Scientist: How does the starting design, an 86-residue minibinder, sit on this transport-associated protein from Thermincola?

Target: MTKDEQIKNDIVDQLEAAGLSKTADINIDVANGAVTLYGMVDVLAEKWMAGELARQVSGVTGVDNSLTVAMDRPVTDAQIYAAVEERFRRHPLLDLHDIEIGVHDGVVYLEGNVASLAQANTALESAAKVYGVKNVVNHLKIGAPDLVRDEATLVNNIETALAHNTVVNPGTIRVETENNKVRLSGYVKNPGQAEVVERIVSQVPGVGEIENNLTCDEIQ

Starting binder: MNLALAKFAGDPEMKEAYQSFYEEAEERVSEIFEEYGFDEDDIEDLLEEALDDVFWKFLGGSGEDLEEVMEKILELFEKKAKSMAQ

Structure prediction before any mutation:
Amino acid sequence: MTKDEQIKNDIVDQLEAAGLSKTADINIDVANGAVTLYGMVDVLAEKWMAGELARQVSGVTGVDNSLTVAMDRPVTDAQIYAAVEERFRRHPLLDLHDIEIGVHDGVVYLEGNVASLAQANTALESAAKVYGVKNVVNHLKIGAPDLVRDEATLVNNIETALAHNTVVNPGTIRVETENNKVRLSGYVKNPGQAEVVERIVSQVPGVGEIENNLTCDEIQ
Amino acid sequence: MNLALAKFAGDPEMKEAYQSFYEEAEERVSEIFEEYGFDEDDIEDLLEEALDDVFWKFLGGSGEDLEEVMEKILELFEKKAKSMAQ
């Protein structure tokens, strides 16, 4: 079995474990660790999830996510709005008063102020689970005014958050900032830990964007 | 299972501990919502949507043990159940 065939099989296993093999028609090509996903999924969130799961597989060097979101079931913008609003209302981490929802031609627009990048990402992912959503446009502003304006303080807060958990080793992770953009590089033990690091960093006030360049090499 | 468990697949001991944790969390949150009158399908939908997000919020802030994370999860969901029952 070739290395690329093993990568393809591992991706199939991840999609099956996540339940995507039952609801989506996903095709996978792998060449020298470069993955291409194509076919059709039912909602935008499935496209995002398939890409994320593929990226986490050992040996994957990149993912071209060409999945198409099916629009076979007719829904109106008003139906999309109501479904997104209900999801935000019931989600324990979102405050509907902070987020203005617009819908036009199946595109969801989110505006407002949220406390963290993690909260913004939660809102985007929740909206992407609604049938009929073609795309989600993020106009959310991150962080309270005047919270953190010092890059040294921001780096320290990020490094502190990474040091407080027991899931990832902060000693192999390099953190660099440029304004509110955070660049992560270095080594993690497995592909999933790169996302764990990103989730931890996204909770830190003042973080507005993450460039995740973490790598996972198979060692022993 | 959920997306968080897939992330720890390369560490069998952590995977088993987190699987057990998620099963307990689902059961206990379900019991809370049942006491407030919510039906099983609504509870399952809420857990599928939100439990992983709540877990990562508290794990990133706590960092110490899963029992502390469980307590924070249950407190947050009970507050939500009360709010939704009004």
């Amino acid at each position: 079995m070739t290395k690329d065939e093993q990568i393809k099989n591992d991706i199939v296993d991840q999609l099956e474990a996540a339940g995507l093999s039952k609801t989506a028609d996903i095709n996978i090509d792998v060449a020298n660790g470069a993955v291409t996903l194509y076919g059709m999924v039912d909602v935008l969130a499935e496209k995002w999830m398939a890409g994320e799961l593929a990226r986490q597989v050992s040996g994957v060097t990149g993912v071209d996510n060409s999945l198409t979101v099916a629009m076979d079931r007719p829904v109106t913008d008003a139906q999309i709005y109501a479904a997104v609003e209900e999801r935000f209302r019931r989600h324990p981490l979102l405050d509907l008063h902070d987020i203005e929802i617009g819908v036009h031609d199946g595109v969801v627009y989110l505006e407002g102020n949220v406390a963290s990048l993690a909260q913004a990402n939660t809102a985007l992912e929740s909206a992407a689970k609604v049938y009929g959503v073609k795309n989600v446009v993020n106009h959310l502003k991150i962080g309270a005014p005047d919270l953190v304006r010092d890059e040294a303080t921001l780096v320290n807060n990020i490094e502190t958050a990474l040091a407080h958990n027991t899931v990832v080793n902060p000693g192999t992770i390099r953190v660099e900032t440029e304004n509110n953009k955070v660049r992560l590089s270095g080594y993690v033990k497995n592909p999933g830990q790169a996302e764990v690091v990103e989730r931890i960093v996204s909770q830190v006030p003042g973080v507005g964007e993450i460039e995740n360049n973490l790598t996972c090499d198979e060692i022993q | 299972m959920n997306l968080a468990l897939a992330k720890f697949a390369g560490d069998p001991e952590m995977k088993e501990a987190y699987q057990s944790f998620y099963e307990e969390a689902e059961e206990r949150v379900s019991e809370i919502f049942e006491e407030y009158g919510f039906d099983e399908d609504d509870i399952e939908d809420l857990l599928e949507e939100a439990l992983d997000d709540v877990f990562w919020k508290f794990l990133g802030g706590s960092g110490e043990d899963l029992e502390e994370v469980m307590e924070k999860i249950l407190e947050l969901f009970e507050k939500k159940a009360k709010s939704m029952a009004q």

Colleague: Binder helices 3 and 4 gather around the target's R90 and its H91, P92 and L93 loop. Helix 1 and binder W56 meet the target helix carrying G192, E195, V196 and R199. All structures and binding effects here are computed predictions, not measurements.

Scientist: Take F8W, L59Q and K80F. Binder F8 rests on target V167, which L59 grazes. K80 lies against target R90 and P92 and hydrogen-bonds to R89's backbone.

Colleague: The mutant ranks about level, so the start stays. W8 meets target G192, Q59 remains peripheral, and F80 covers target R90 through P92, perhaps offsetting the lost hydrogen bond.

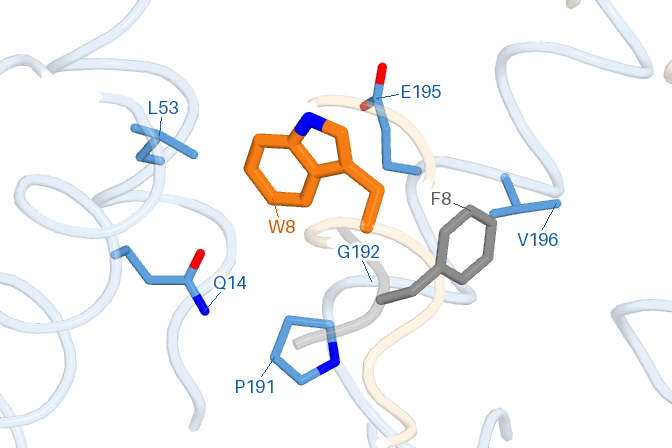
F8W near target G192 and V196, with the old side chain gray, the new orange and the target blue. In every panel, a dashed line is a polar contact in that particular model; the description keeps to bonds found in a majority of the models.

Scientist: What about K7R and V54D? Binder K7 touches target G192 and salt-bridges to E195; V54 sits on target P92 and L93.

Colleague: They are expected to hurt badly, and no reliable pose emerges. Burying aspartate against nonpolar residues is a plausible cause, though R7 may contribute.

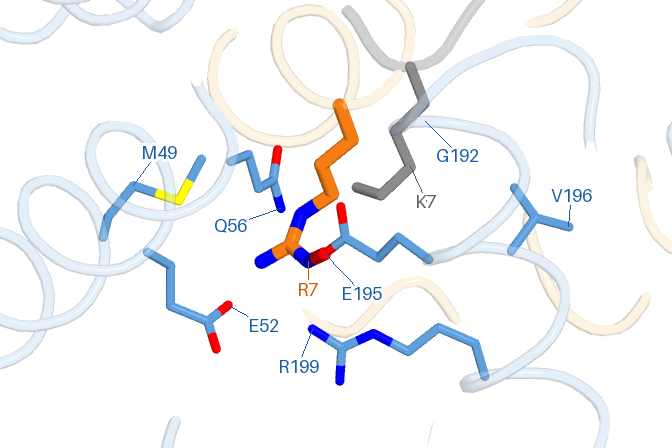
K7R near target E195 and R199.

Scientist: And A50L, D53E and G63N? Binder A50 touches target H91 and P92, D53 hydrogen-bonds to H91, and G63 brushes target H164 through T166.

Colleague: This is a far poorer predicted binder, with no dependable placement. Longer side chains may crowd target H91.

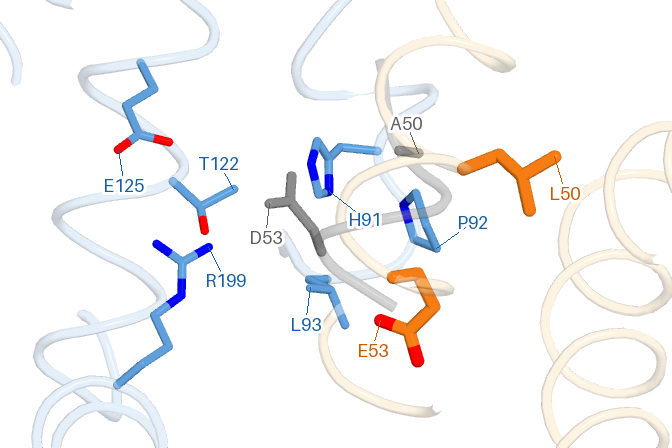
D53E and A50L around target H91, P92 and E125.

Scientist: Suppose V54Y and K80S replace two binder residues touching target P92?

Colleague: That ranks much lower. Y54 touches only target L93, S80 bonds to R90's backbone, and binder A50 and D53 lose target H91. Tyrosine may be too bulky, or serine too short to cover the loop.

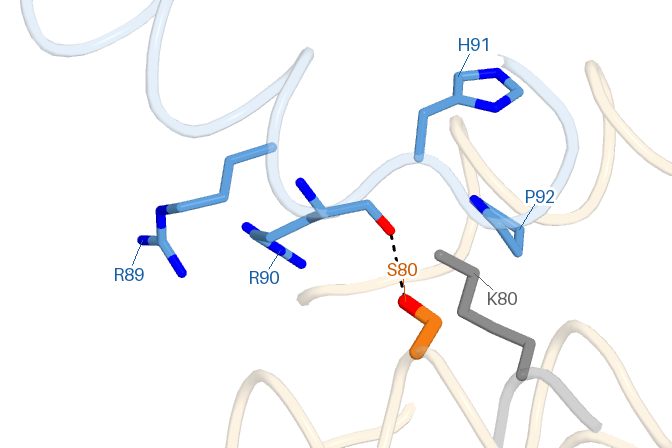
K80S beside target R89 through P92.

Scientist: How about E49A and A50G? Binder E49 salt-bridges to target R87 and hydrogen-bonds to S126, while A50 rests against the H91 loop.

Colleague: They are expected to reduce affinity. A49 makes just a backbone hydrogen bond to target H91, and G50 hardly reaches the loop. New salt bridges elsewhere apparently don't compensate.

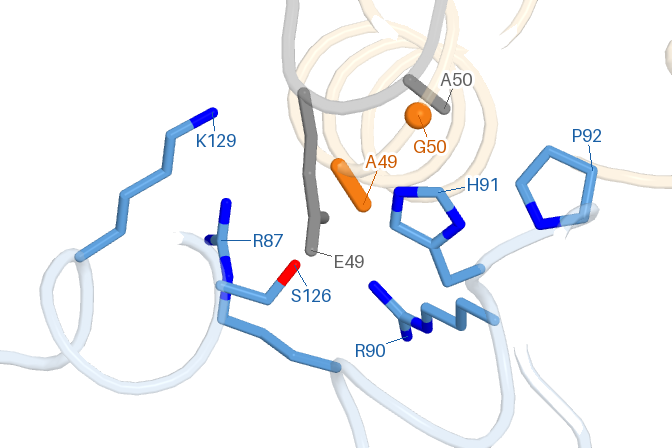
E49A and A50G near target R87, H91 and P92.

Scientist: Consider L3V, F8Y and L46I. Binder L3 has no lasting contact, F8 meets target V167, and L46 meets target R90.

Colleague: Predicted affinity hardly moves, so the start remains the current lead. V3 stays free, Y8 adds target V196, and I46 keeps R90, as suits a conservative swap.

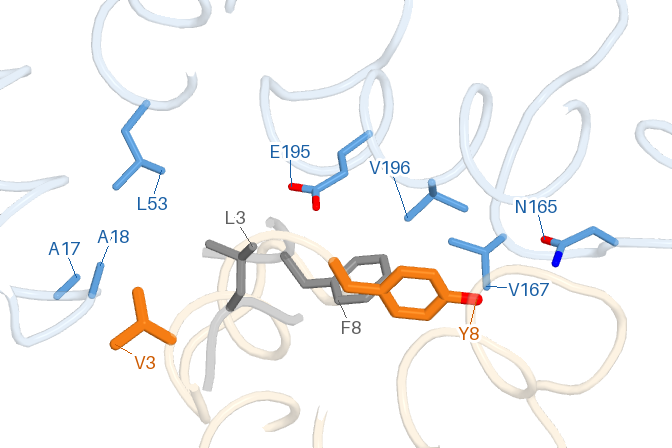
F8Y and L3V with target A17, V167 and V196.

Scientist: What of A50S, G60A and M84L? Binder A50 adjoins target H91 and P92, G60 skims target A161 and I200, and M84 lies on target R90.

Colleague: Together they are expected to help, and all three enter the current lead. S50 and L84 preserve those contacts. A60 settles on target I200, and the backbones of binder residues 59 and 60 hydrogen-bond to target N165. Alanine may also steady the helix, but no change is isolated.

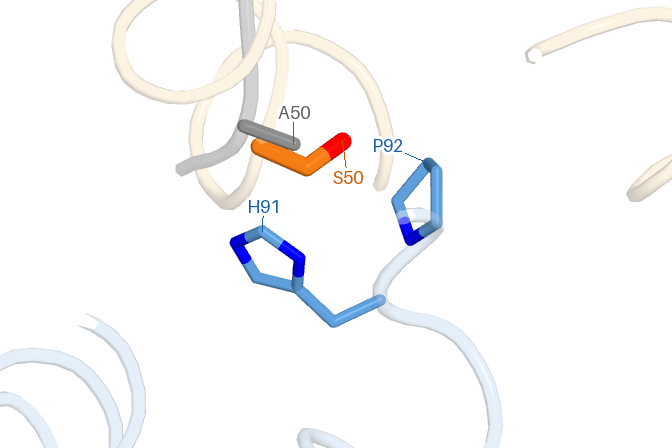
A50S against target H91 and P92.

Scientist: From there, D53H, S62T and L76Y? Binder D53 bonds to target H91, S62 grazes target H164, and L76 touches target P92.

Colleague: The ranking drops sharply, without a trustworthy pose. Both replacements of D53 accompany this result, suggesting that a short carboxylate suits target H91, though neither comes alone.

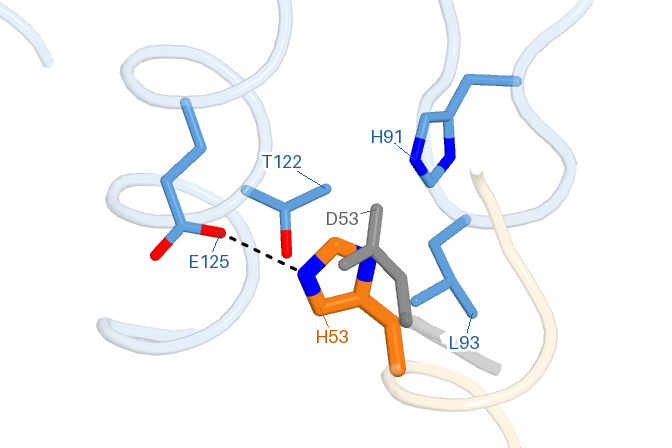
D53H near target H91 and E125.

Scientist: And A6L, E64R and L84M? In the binder, A6 contacts target A17, E64 target T166, and L84 target R90.

Colleague: They are expected to make little difference and aren't kept. L6 loses contact, R64 only brushes target H164, and M84 holds R90. Leucine and methionine seem interchangeable there.

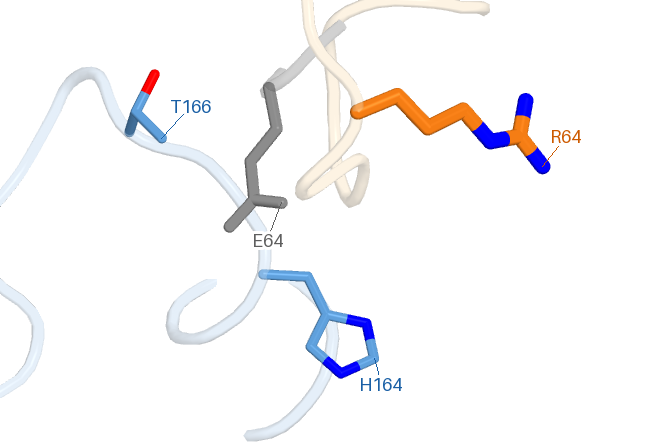
E64R beside target H164 and T166.

Scientist: Take A6G, F8Y and L76W, whose old residues touch target A17, V167 and P92, respectively.

Colleague: A large loss of affinity is expected. G6 loses contact, Y8 shifts to target G192, and W76 spans target P92 and L93. The contacts don't explain it. Y8 was tolerated earlier, so I suspect bulk at 76 or a helix loosened by glycine.

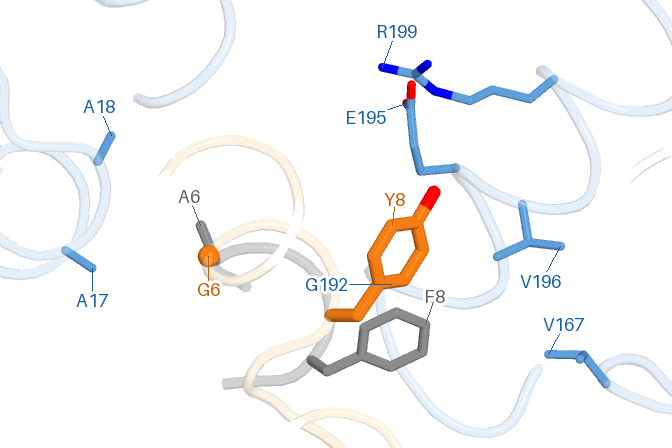
F8Y and A6G with target A17, V167 and G192.

Scientist: What about N2F, F8W and D45N? Binder N2 skirts target A17 through G19, F8 sits on target V167, and D45 barely reaches target R90.

Colleague: This ranks alongside the current lead, which stays. F2 and W8 find no steady partner, and N45 remains marginal. These positions probably contribute little.

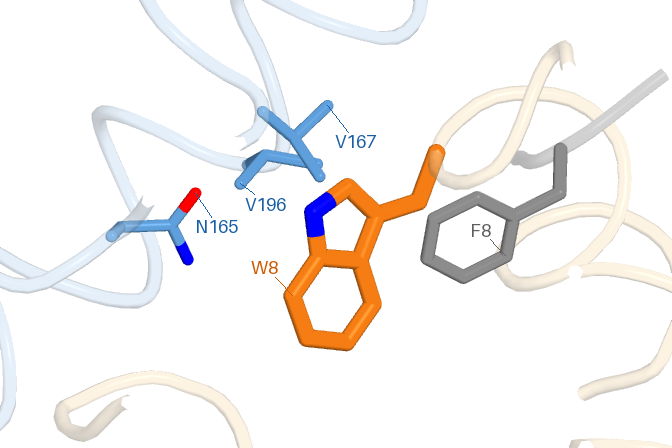
F8W near target N165, V167 and V196.

Scientist: And L46E with F77M? Binder L46 leans on target R90, and F77 on target P92.

Colleague: They make a poorer predicted binder. M77 retains P92. E46 salt-bridges to R90, but binder E49 loses its own bridge there and pairs with target K129. The new charge may merely displace an existing pairing while sacrificing nonpolar contact.

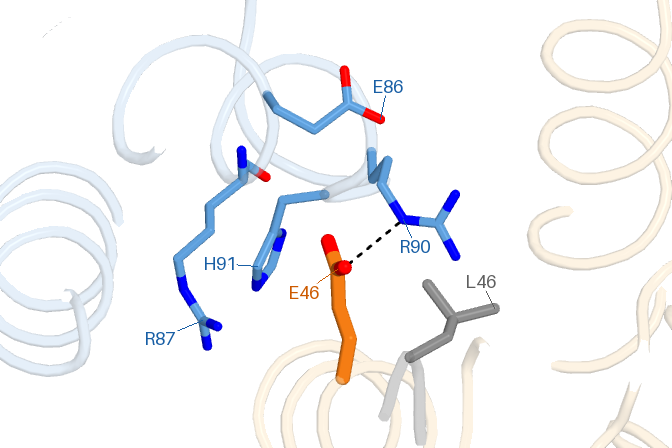
L46E near target R87 and R90.

Scientist: Consider E49H, L59F and F77S. Binder E49 touches target R87 and pairs with R90, L59's backbone bonds to target N165, and F77 covers target P92.

Colleague: The mutant ranks lower. H49 hydrogen-bonds to target R87 and K129, and F59 adds target V167, but S77 loses contact. Losing the acid or the ring over P92 could be responsible.

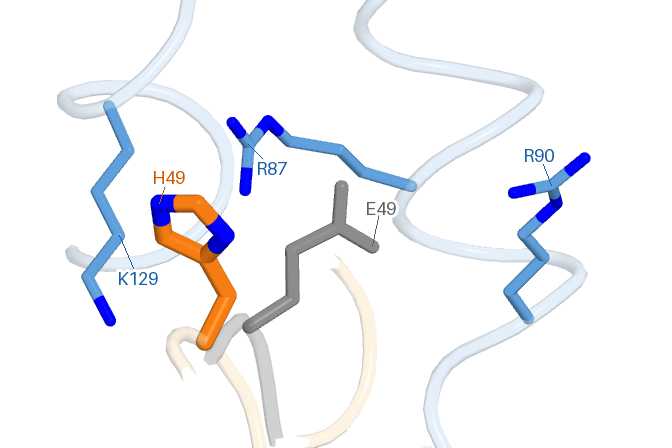
E49H among target R87, R90 and K129.

Scientist: How do K7V and K57Y fare? Binder K7 touches target G192 and E195, near the like-charged R199; K57 lies on target L93.

Colleague: The pair is expected to enhance affinity and joins the current lead. V7 nestles against target G192 and V196, its backbone bonding to N190. Y57 keeps target L93 and adds Q203, including a backbone hydrogen bond. Binder L3 now reaches target G192, E195 and R199. Better packing and less repulsion may both contribute.

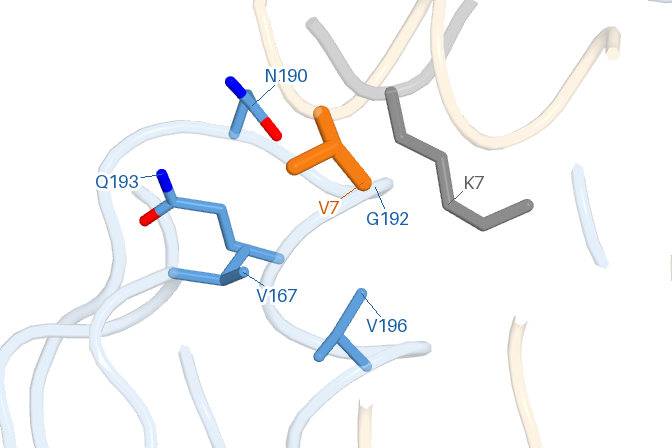
K7V near target N190, G192 and V196.

Scientist: And L3E, Q19K and L46I? Binder L3 has those new contacts, Q19 has no steady one, and L46 touches target R90.

Colleague: The ranking is essentially unchanged, so none is kept. E3 pairs with target R199 but approaches the acidic E195, effects that may cancel. K19 stays free and I46 keeps R90.

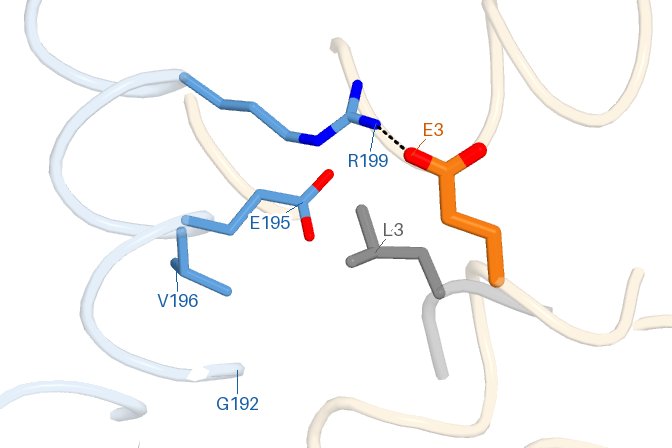
L3E near target E195 and R199.

Scientist: Which design comes out best?

Colleague: The one with K7V, A50S, K57Y, G60A and M84L, which outranks the start and has a confidently predicted interface.

Final binder: MNLALAVFAGDPEMKEAYQSFYEEAEERVSEIFEEYGFDEDDIEDLLEESLDDVFWYFLAGSGEDLEEVMEKILELFEKKAKSLAQ

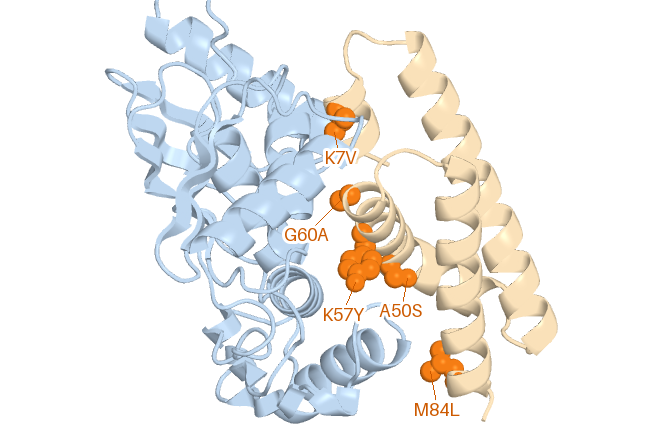
The final complex, with the target pale blue, the binder pale orange and changed side chains as orange spheres.

Scientist: So what does this target want?

Colleague: The predictions favor a close fit around target H91, P92 and L93: a small side chain at binder position 50, aspartate at 53, valine at 54, leucine at 76 and phenylalanine at 77. Near target R87 and R90, they favor an acid at 49, nonpolar residues at 46 and 84, and a large side chain at 80. Along target G192 to Q203, they favor binder V7, Y57 and A60, beside the untested W56.

They disfavor charge or bulk at binder 54, leucine or glycine at 50, replacing D53, and large rings at 76. Because the changes come in groups, each preference is an inference.